# Designing a minibinder against a YdhG-like domain-containing protein

The target is a YdhG-like domain-containing protein from unclassified Candidatus Dadabacteria.

Target sequence: MTIDEYMAKVPAGRRGRVEEIMGRTRSWFPDARITIRYRIPTFVIGRNWVSVANQKGYVSVYTCSQEHIAPYIEKHPGIKHGTGCLNFRDRDEIDFGDLMEVVSRALTMKKA

Starting binder: SKKLSPAEVKRLFKEKIAELEKAAAKQPPKVKKMMEKQLAKIKEGFKKGDAELADKALDQLAEILLKHVPDSNAMNVYLRLADVLERHN

Predicted structure:
Amino acid sequence: MTIDEYMAKVPAGRRGRVEEIMGRTRSWFPDARITIRYRIPTFVIGRNWVSVANQKGYVSVYTCSQEHIAPYIEKHPGIKHGTGCLNFRDRDEIDFGDLMEVVSRALTMKKA
Amino acid sequence: SKKLSPAEVKRLFKEKIAELEKAAAKQPPKVKKMMEKQLAKIKEGFKKGDAELADKALDQLAEILLKHVPDSNAMNVYLRLADVLERHN
């Protein structure tokens, strides 16, 4: 499955948000490789990654560690999240300045 | 980058499998059975060193999670498990 094939399956009402997160990530980290990894778009630098997925109730940004998302949830305590992942409901605005910090941590911090 | 020891890989694998088994137990019986089938294959692939079996089962588990499990915590655990298996191979 290609990135374009994935995006075609995203509901029209969600597609713009997924595209914007991916586009900004590509702009912030132009050297990151983008691929479909386990059926979702994933940006990779070395062993570091961040993934973006449309889910039933929200658009998710997945990272491998709570440390990557901690700055975002501290500033935005009302945002739904799981361990290492941010879950943006349709009514949630995305702060792309603060999201850049999450993505930067996910793609550049050394894994323990 | 730092490599994990074989003992650390085995411990993390078991931990993430257990977390996914807990997530499966919360699902309706049909989804639970689907998840458990793929988790069993992932465990078999890990034990036998059969990367193809493990990778196929991981791919099927992702499809199940994206279609049937609305909680992104399970997907995050899944992605961590996949990372552990890449370090093992």

All structures and binding effects here are computed rather than measured, and they may be mistaken.

## Round 1: S1Q and L66E

Following S1Q and L66E, the complex is predicted to be about as stable as with the starting binder, which remains the incumbent, or best design so far. The N-terminal Q1 settles against target R47. In helix 3, L66 lies against target I40, whereas E66 forms a salt bridge with target R39. Binder D59 loses its own bridge to R39, so the gains and losses may cancel.

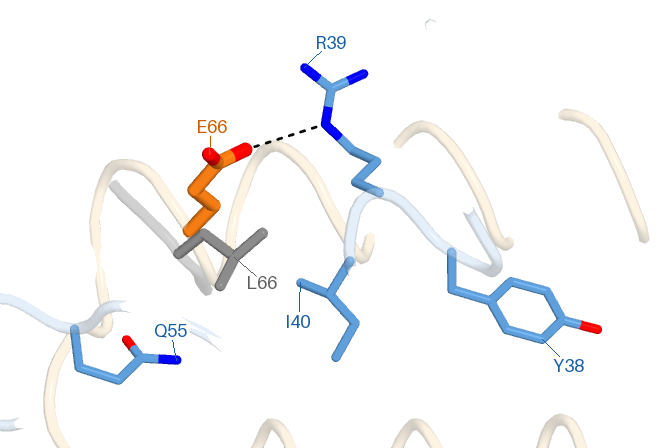
L66E near target R39 and I40, with the old side chain gray, the new one orange and target residues blue. The close-ups each come from a single predicted structure, whose polar contacts are dashed; some don't hold up in repeat predictions, and the text doesn't count them.

## Round 2: S72Q and A82F

In the S72Q, A82F variant, the predicted interaction is weakened. In the incumbent's helix 4, S72 touches target Y62 and hydrogen-bonds to N87, while A82 rests against target Y38. The variant has no reliable modelled placement, but either larger side chain could crowd a close fit.

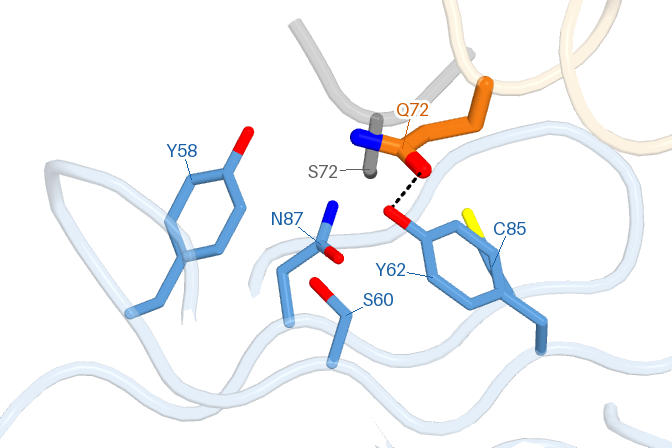
S72Q with target Y58, Y62 and N87.

## Round 3: R80F

R80F gives roughly unchanged predicted affinity, and the incumbent stays. R80, in helix 4, contacts target C64 and hydrogen-bonds to its backbone. Phenylalanine's side chain cannot make that bond, and the variant's position is too uncertain to show whether anything compensates.

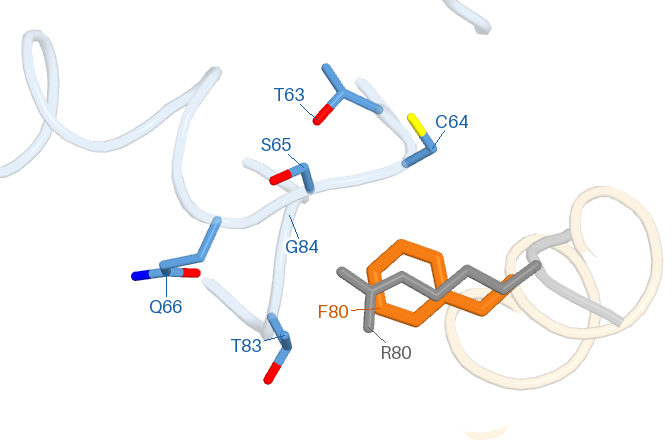
R80F with target C64 and T83.

## Round 4: L66R and N73S

The binder with L66R and N73S should bind less avidly than the incumbent, according to the prediction. The changes replace the leucine beside target I40 and a helix 4 asparagine that bonds to the target's T83 backbone. No dependable pose emerges. R66 might be repelled by target R39, but the shorter S73 could also contribute.

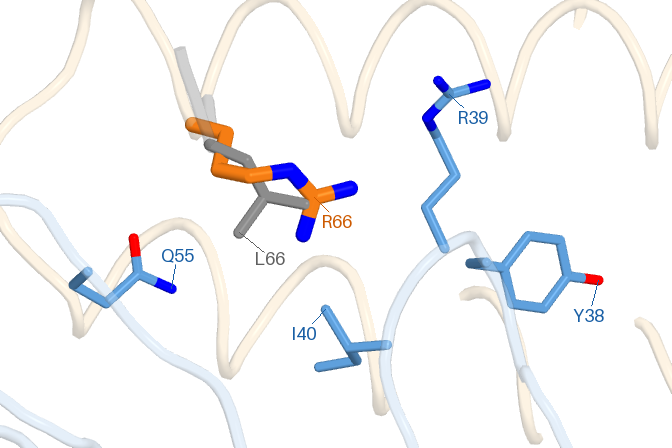
L66R with target R39 and I40.

## Round 5: N73T, M75F and N76Q

Following N73T, M75F and N76Q, all in helix 4, the modelled complex is more stable, and this variant becomes the incumbent. M75 contacts target Y62, while F75 spans both Y62 and I40, a surface suited to an aromatic ring. Q76 keeps the hydrogen bond to the target's T83 backbone and also leans against that residue. T73 gives up its bond to T83 and only grazes target G82. Broader packing plausibly explains the gain, though no single change can claim it.

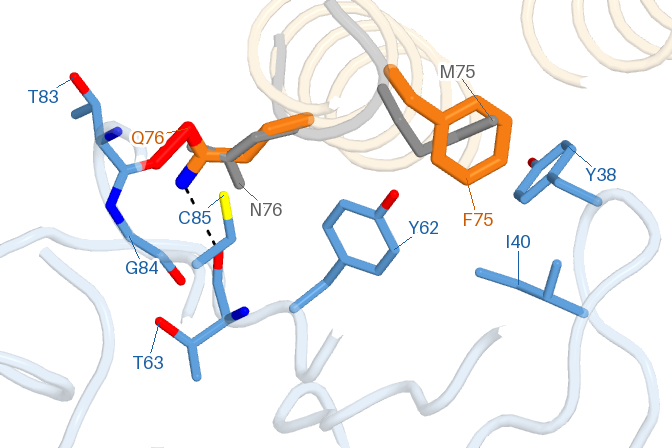
N76Q and M75F with target I40, Y62 and T83.

## Round 6: D83E

In the D83E variant, the predicted interaction is strengthened, and the change is carried forward. Both acids at this helix 4 position form a salt bridge with target K111, and binder Q76 now also touches target Y62. Glutamate's extra methylene may let the charges meet with less strain.

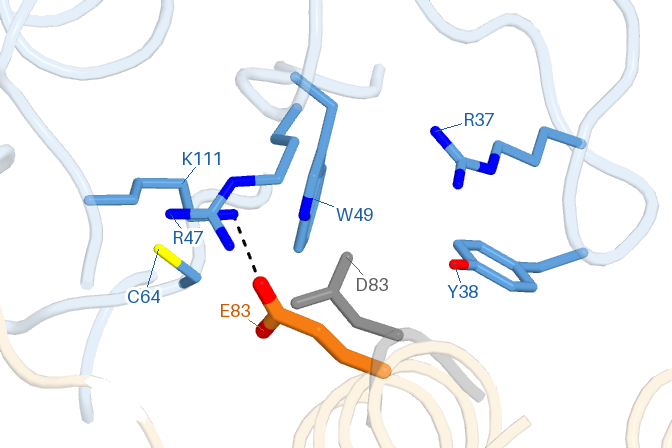
D83E with target W49 and K111.

## Round 7: E83Y

E83Y brings a large loss of predicted affinity. Tyrosine removes the negative charge that pairs with target K111 and introduces a bulky ring. The variant cannot be placed with confidence, but together with round 6 it suggests that this site favors a long, flexible acid.

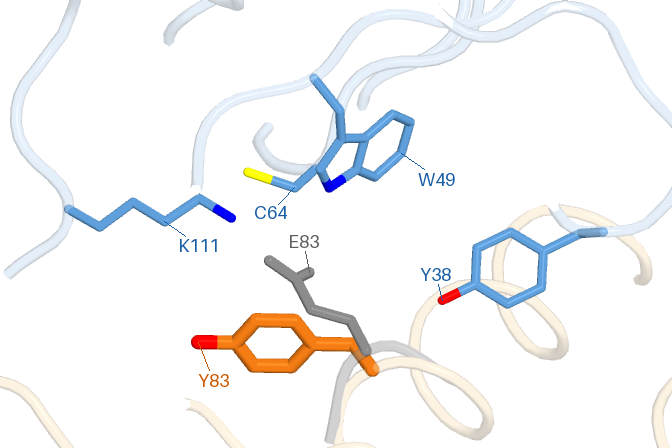
E83Y with target W49 and K111.

## Round 8: D59R and A82L

The binder with D59R and A82L is expected to bind far less avidly than the incumbent. D59, in helix 3, pairs with target R39, so arginine there would turn attraction into repulsion. Leucine may also be too large for the space A82 fills beside target Y38. Both explanations are inferences, since the changes come together and the pose is unresolved.

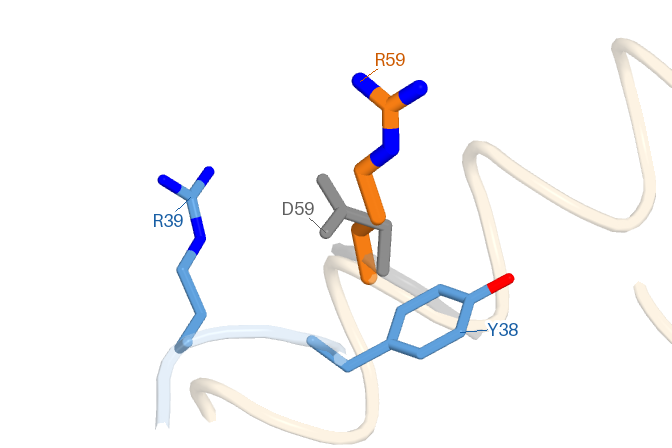
D59R with target Y38 and R39.

## Round 9: Q76D

Following Q76D, the complex is predicted to be less stable. Binder Q76 lies against target Y62, T83 and C85 and bonds to the backbone of T63 and T83. D76 still finds hydrogen bonds, to T83 and G84, but no longer reaches Y62 or T63. A short, charged side chain probably covers this pocket less well and costs more to strip of water.

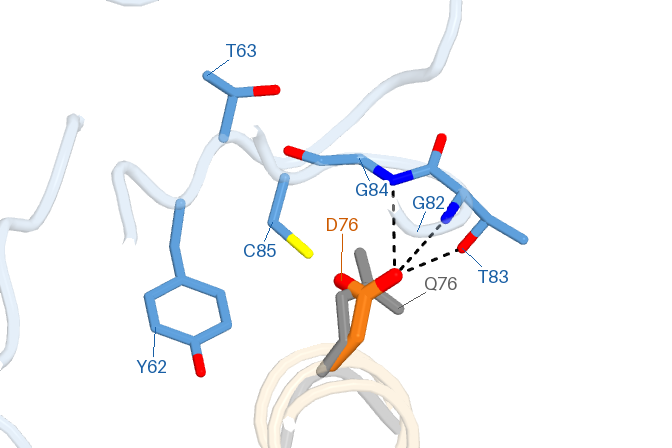
Q76D with target Y62, T63, T83, G84 and C85.

## Round 10: P70I

In the P70I variant, the predicted interaction is greatly weakened. P70, in the loop between helices 3 and 4, only brushes target K56 and Y58, and the variant has no trustworthy pose. Such light contacts do not explain the loss. Proline's rigid backbone may instead hold the turn that positions both helices.

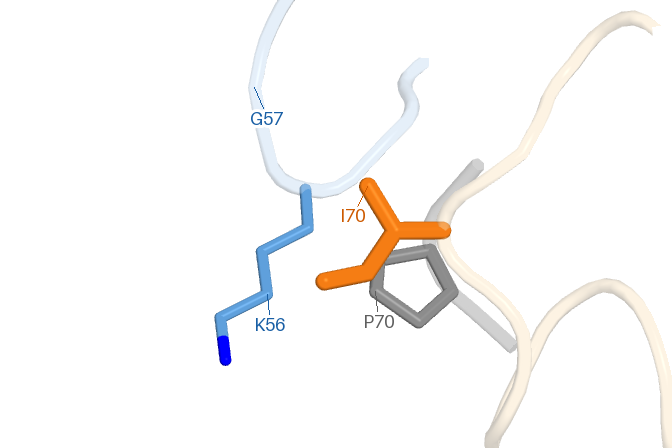
P70I with target K56 and G57.

## Round 11: D59L, P70Q and L79M

Together, D59L, P70Q and L79M lower the predicted affinity. L59 still touches target R39 but cannot form the salt bridge. Q70 meets target K56, at the price of the loop's proline. In helix 4, M79 keeps leucine's contacts with target Y38 and W49 but loses Y62. Any of these could account for the decline.

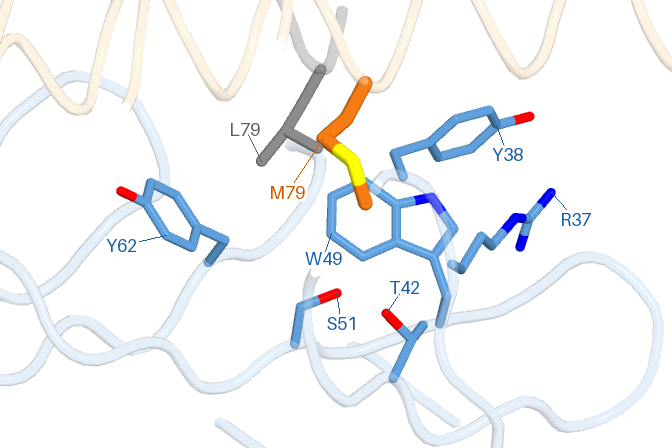
L79M with target Y38, W49 and Y62.

## Round 12: Y78L

The binder with Y78L is expected to bind far more avidly, and it becomes the incumbent. Both side chains at this helix 4 position contact target Y38. With leucine present, binder L58 and A62 also close against that ring, and D55 hydrogen-bonds to it, while E86 loses its bond to it. The smaller residue seems to let Y38 settle between helices 3 and 4.

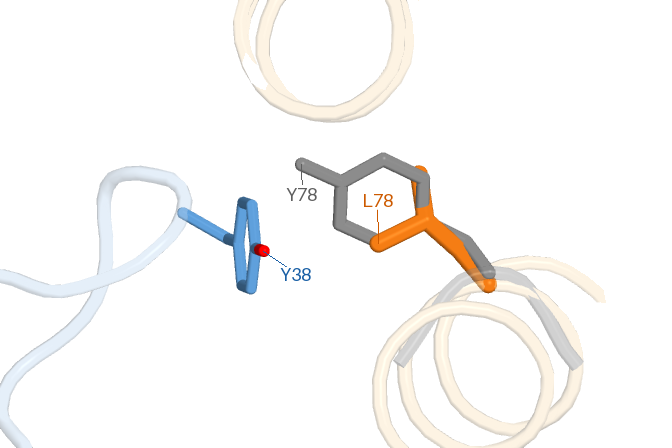
Y78L with target Y38.

## Round 13: L58E, L66D and P70Y

Following L58E, L66D and P70Y, the modelled complex is much less stable. In helix 3, E58 stays against target Y38 and hydrogen-bonds to it, but binder D55 loses its bond there. D66 gives up leucine's packing with target R39 and I40, and binder D59 loses its salt bridge to R39. Y70 touches target K56, as proline does. Acids at nonpolar contacts and the missing proline are both plausible causes.

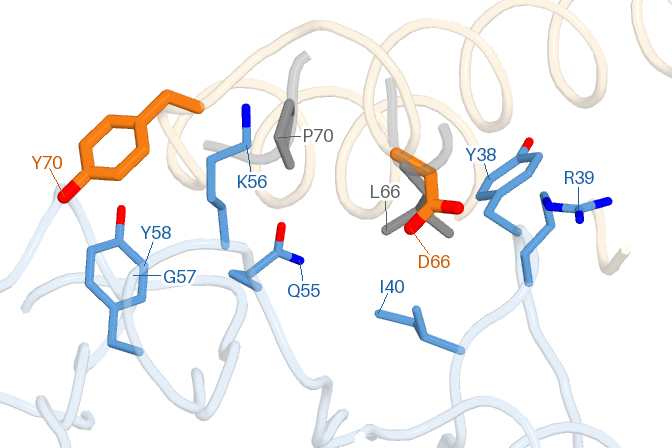
L66D and P70Y with target R39, I40 and K56.

## Round 14: Q76D and R87Y

In the Q76D, R87Y variant, the predicted interaction is sharply weakened. D76 bonds to the target backbone at T83 and G84 but loses glutamine's packing against Y62, G82, T83 and C85. Near the end of helix 4, Y87 preserves arginine's bond to the target's A112 backbone. Round 9 makes aspartate a likely contributor, although tyrosine may add to the loss.

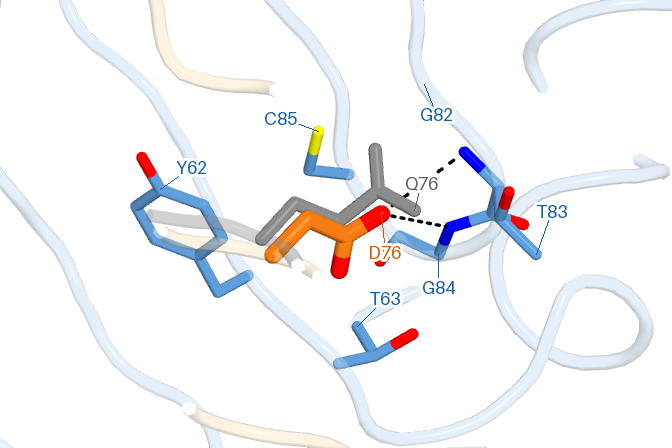
Q76D with target Y62, G82, T83, G84 and C85.

## Round 15: K16Y and R80F

K16Y with R80F gives a gain in predicted affinity, and both changes enter the incumbent. Position 16, in helix 1, has no persistent target contact before or after. R80 by now only skims target C64 and T83, whereas F80 rests against both, and binder Q76 shifts its backbone partners from target T83 to T63 and G84. The new packing is a tempting explanation, but R80F alone makes little difference in the earlier design of round 3. Either the altered surroundings or Y16 may matter.

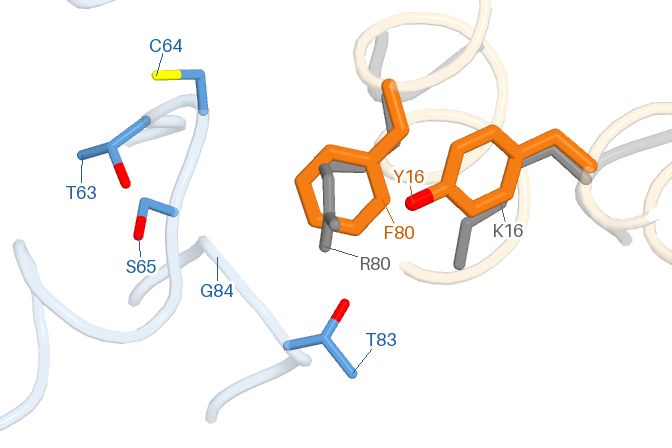
R80F and K16Y, with target C64 and T83 among the residues drawn.

## Round 16: Q60E

The binder with Q60E is expected to bind about as avidly as the incumbent, which is retained. In helix 3, a glancing contact with target R39 becomes a salt bridge. Binder D59 and E63 already pair with that arginine, so another acid may have little to add.

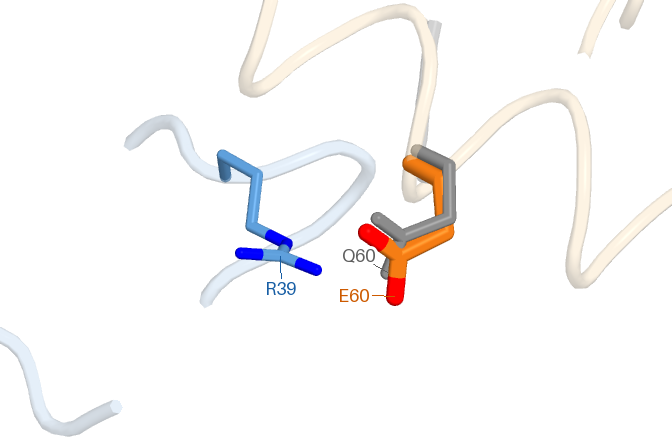
Q60E with target R39.

## Round 17: K2E, L58Q and E83K

Following K2E, L58Q and E83K, the complex is predicted to be far less stable. K2, near the N-terminus, scarcely meets target A112, but L58 lies against target Y38, and E83 both pairs with target K111 and hydrogen-bonds to W49. The variant's placement is uncertain. A lysine facing K111 is a likely liability, consistent with round 7, though the polar Q58 could also hurt.

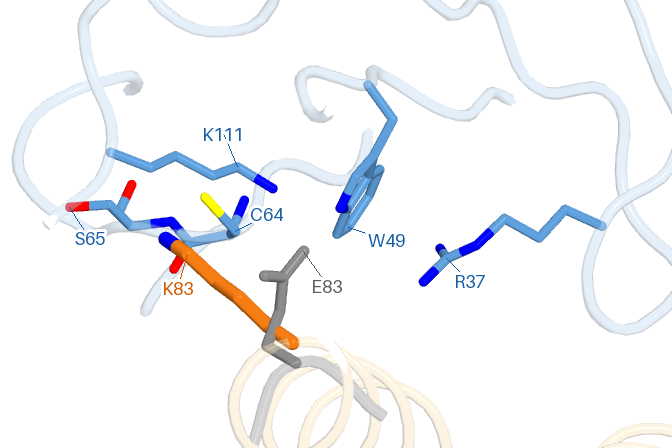
E83K overlaid on the incumbent's pose, with target W49 and K111.

## Round 18: L58F, D59Y and D71Y

In the L58F, D59Y, D71Y variant, the predicted interaction is much weaker. F58 stays against target Y38, while Y59 touches Y38 and R39 but forfeits the salt bridge. In the loop, Y71 turns light contacts into packing with target G57 and Y58. Meanwhile, binder P70 loses its backbone bond to target K56, and Q76 loses its bonds to G84 and C85. The added rings may displace the binder enough to cost more than they contribute.

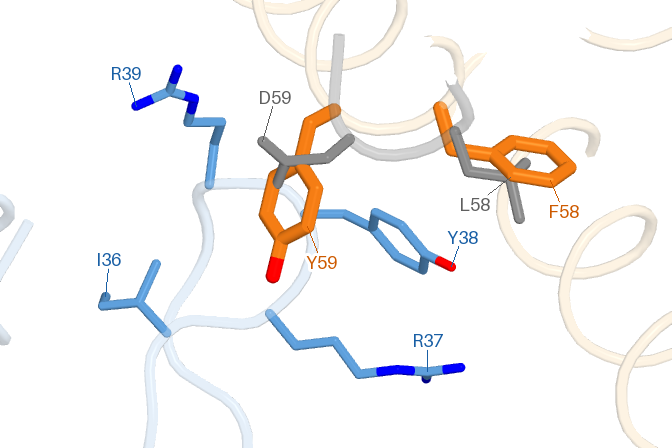
D59Y and L58F with target Y38 and R39.

## Round 19: L53I

L53I leaves predicted affinity about level, and the incumbent stands. Neither side chain at this helix 3 position makes lasting contact with the target, so a conservative swap probably leaves the interface undisturbed.

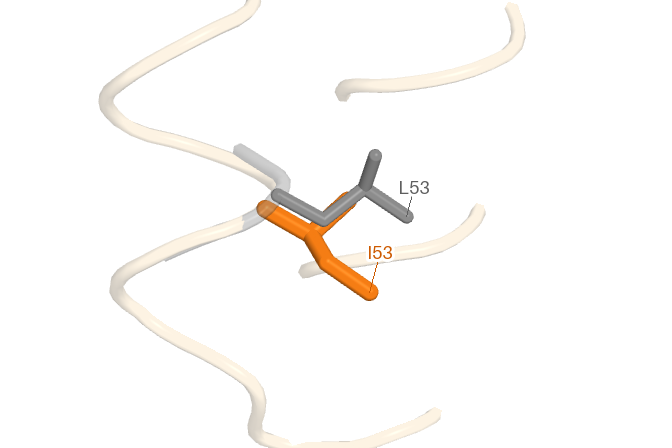
L53I, with no target residue close enough to be drawn.

## The final design

The best design comes from round 15 and carries K16Y, N73T, M75F, N76Q, Y78L, R80F and D83E. Its interface is modelled with confidence, and it is predicted to bind far better than the starting binder.

Final binder: SKKLSPAEVKRLFKEYIAELEKAAAKQPPKVKKMMEKQLAKIKEGFKKGDAELADKALDQLAEILLKHVPDSTAFQVLLFLAEVLERHN

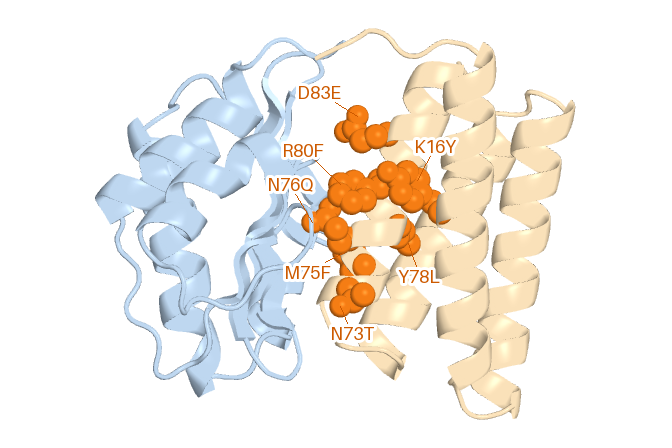
The whole final complex, with the target pale blue, the binder pale orange and side chains that differ from the start as orange spheres.

## What this target wants from a binder

The predictions favor compact nonpolar side chains around target Y38, supplied by binder L58, A62, L78 and A82, with D55 providing a hydrogen bond. Leucine in place of tyrosine at 78 is the clearest single gain. Next to this cluster, binder L66, F75 and L79 cover target I40, Y62 and W49, and F80 lies against target C64 and T83, although these residues' individual benefits are not established.

Among polar contacts, the predictions favor acids facing the target's positive charges: binder D59 and E63 at R39, and glutamate rather than aspartate at 83 for K111. Binder position 76 suits a long, neutral amide that both packs and bonds to the target backbone. P70 appears to support the loop, and the small S72 bonds to target Y58 and N87.

The changes to avoid, on these predictions, are removing the acid at 83, placing aspartate at 76 and replacing P70. Losing D59 or enlarging S72 or A82 also looks unfavorable, though these occur only alongside other changes. A further acid near target R39 brings no evident predicted gain.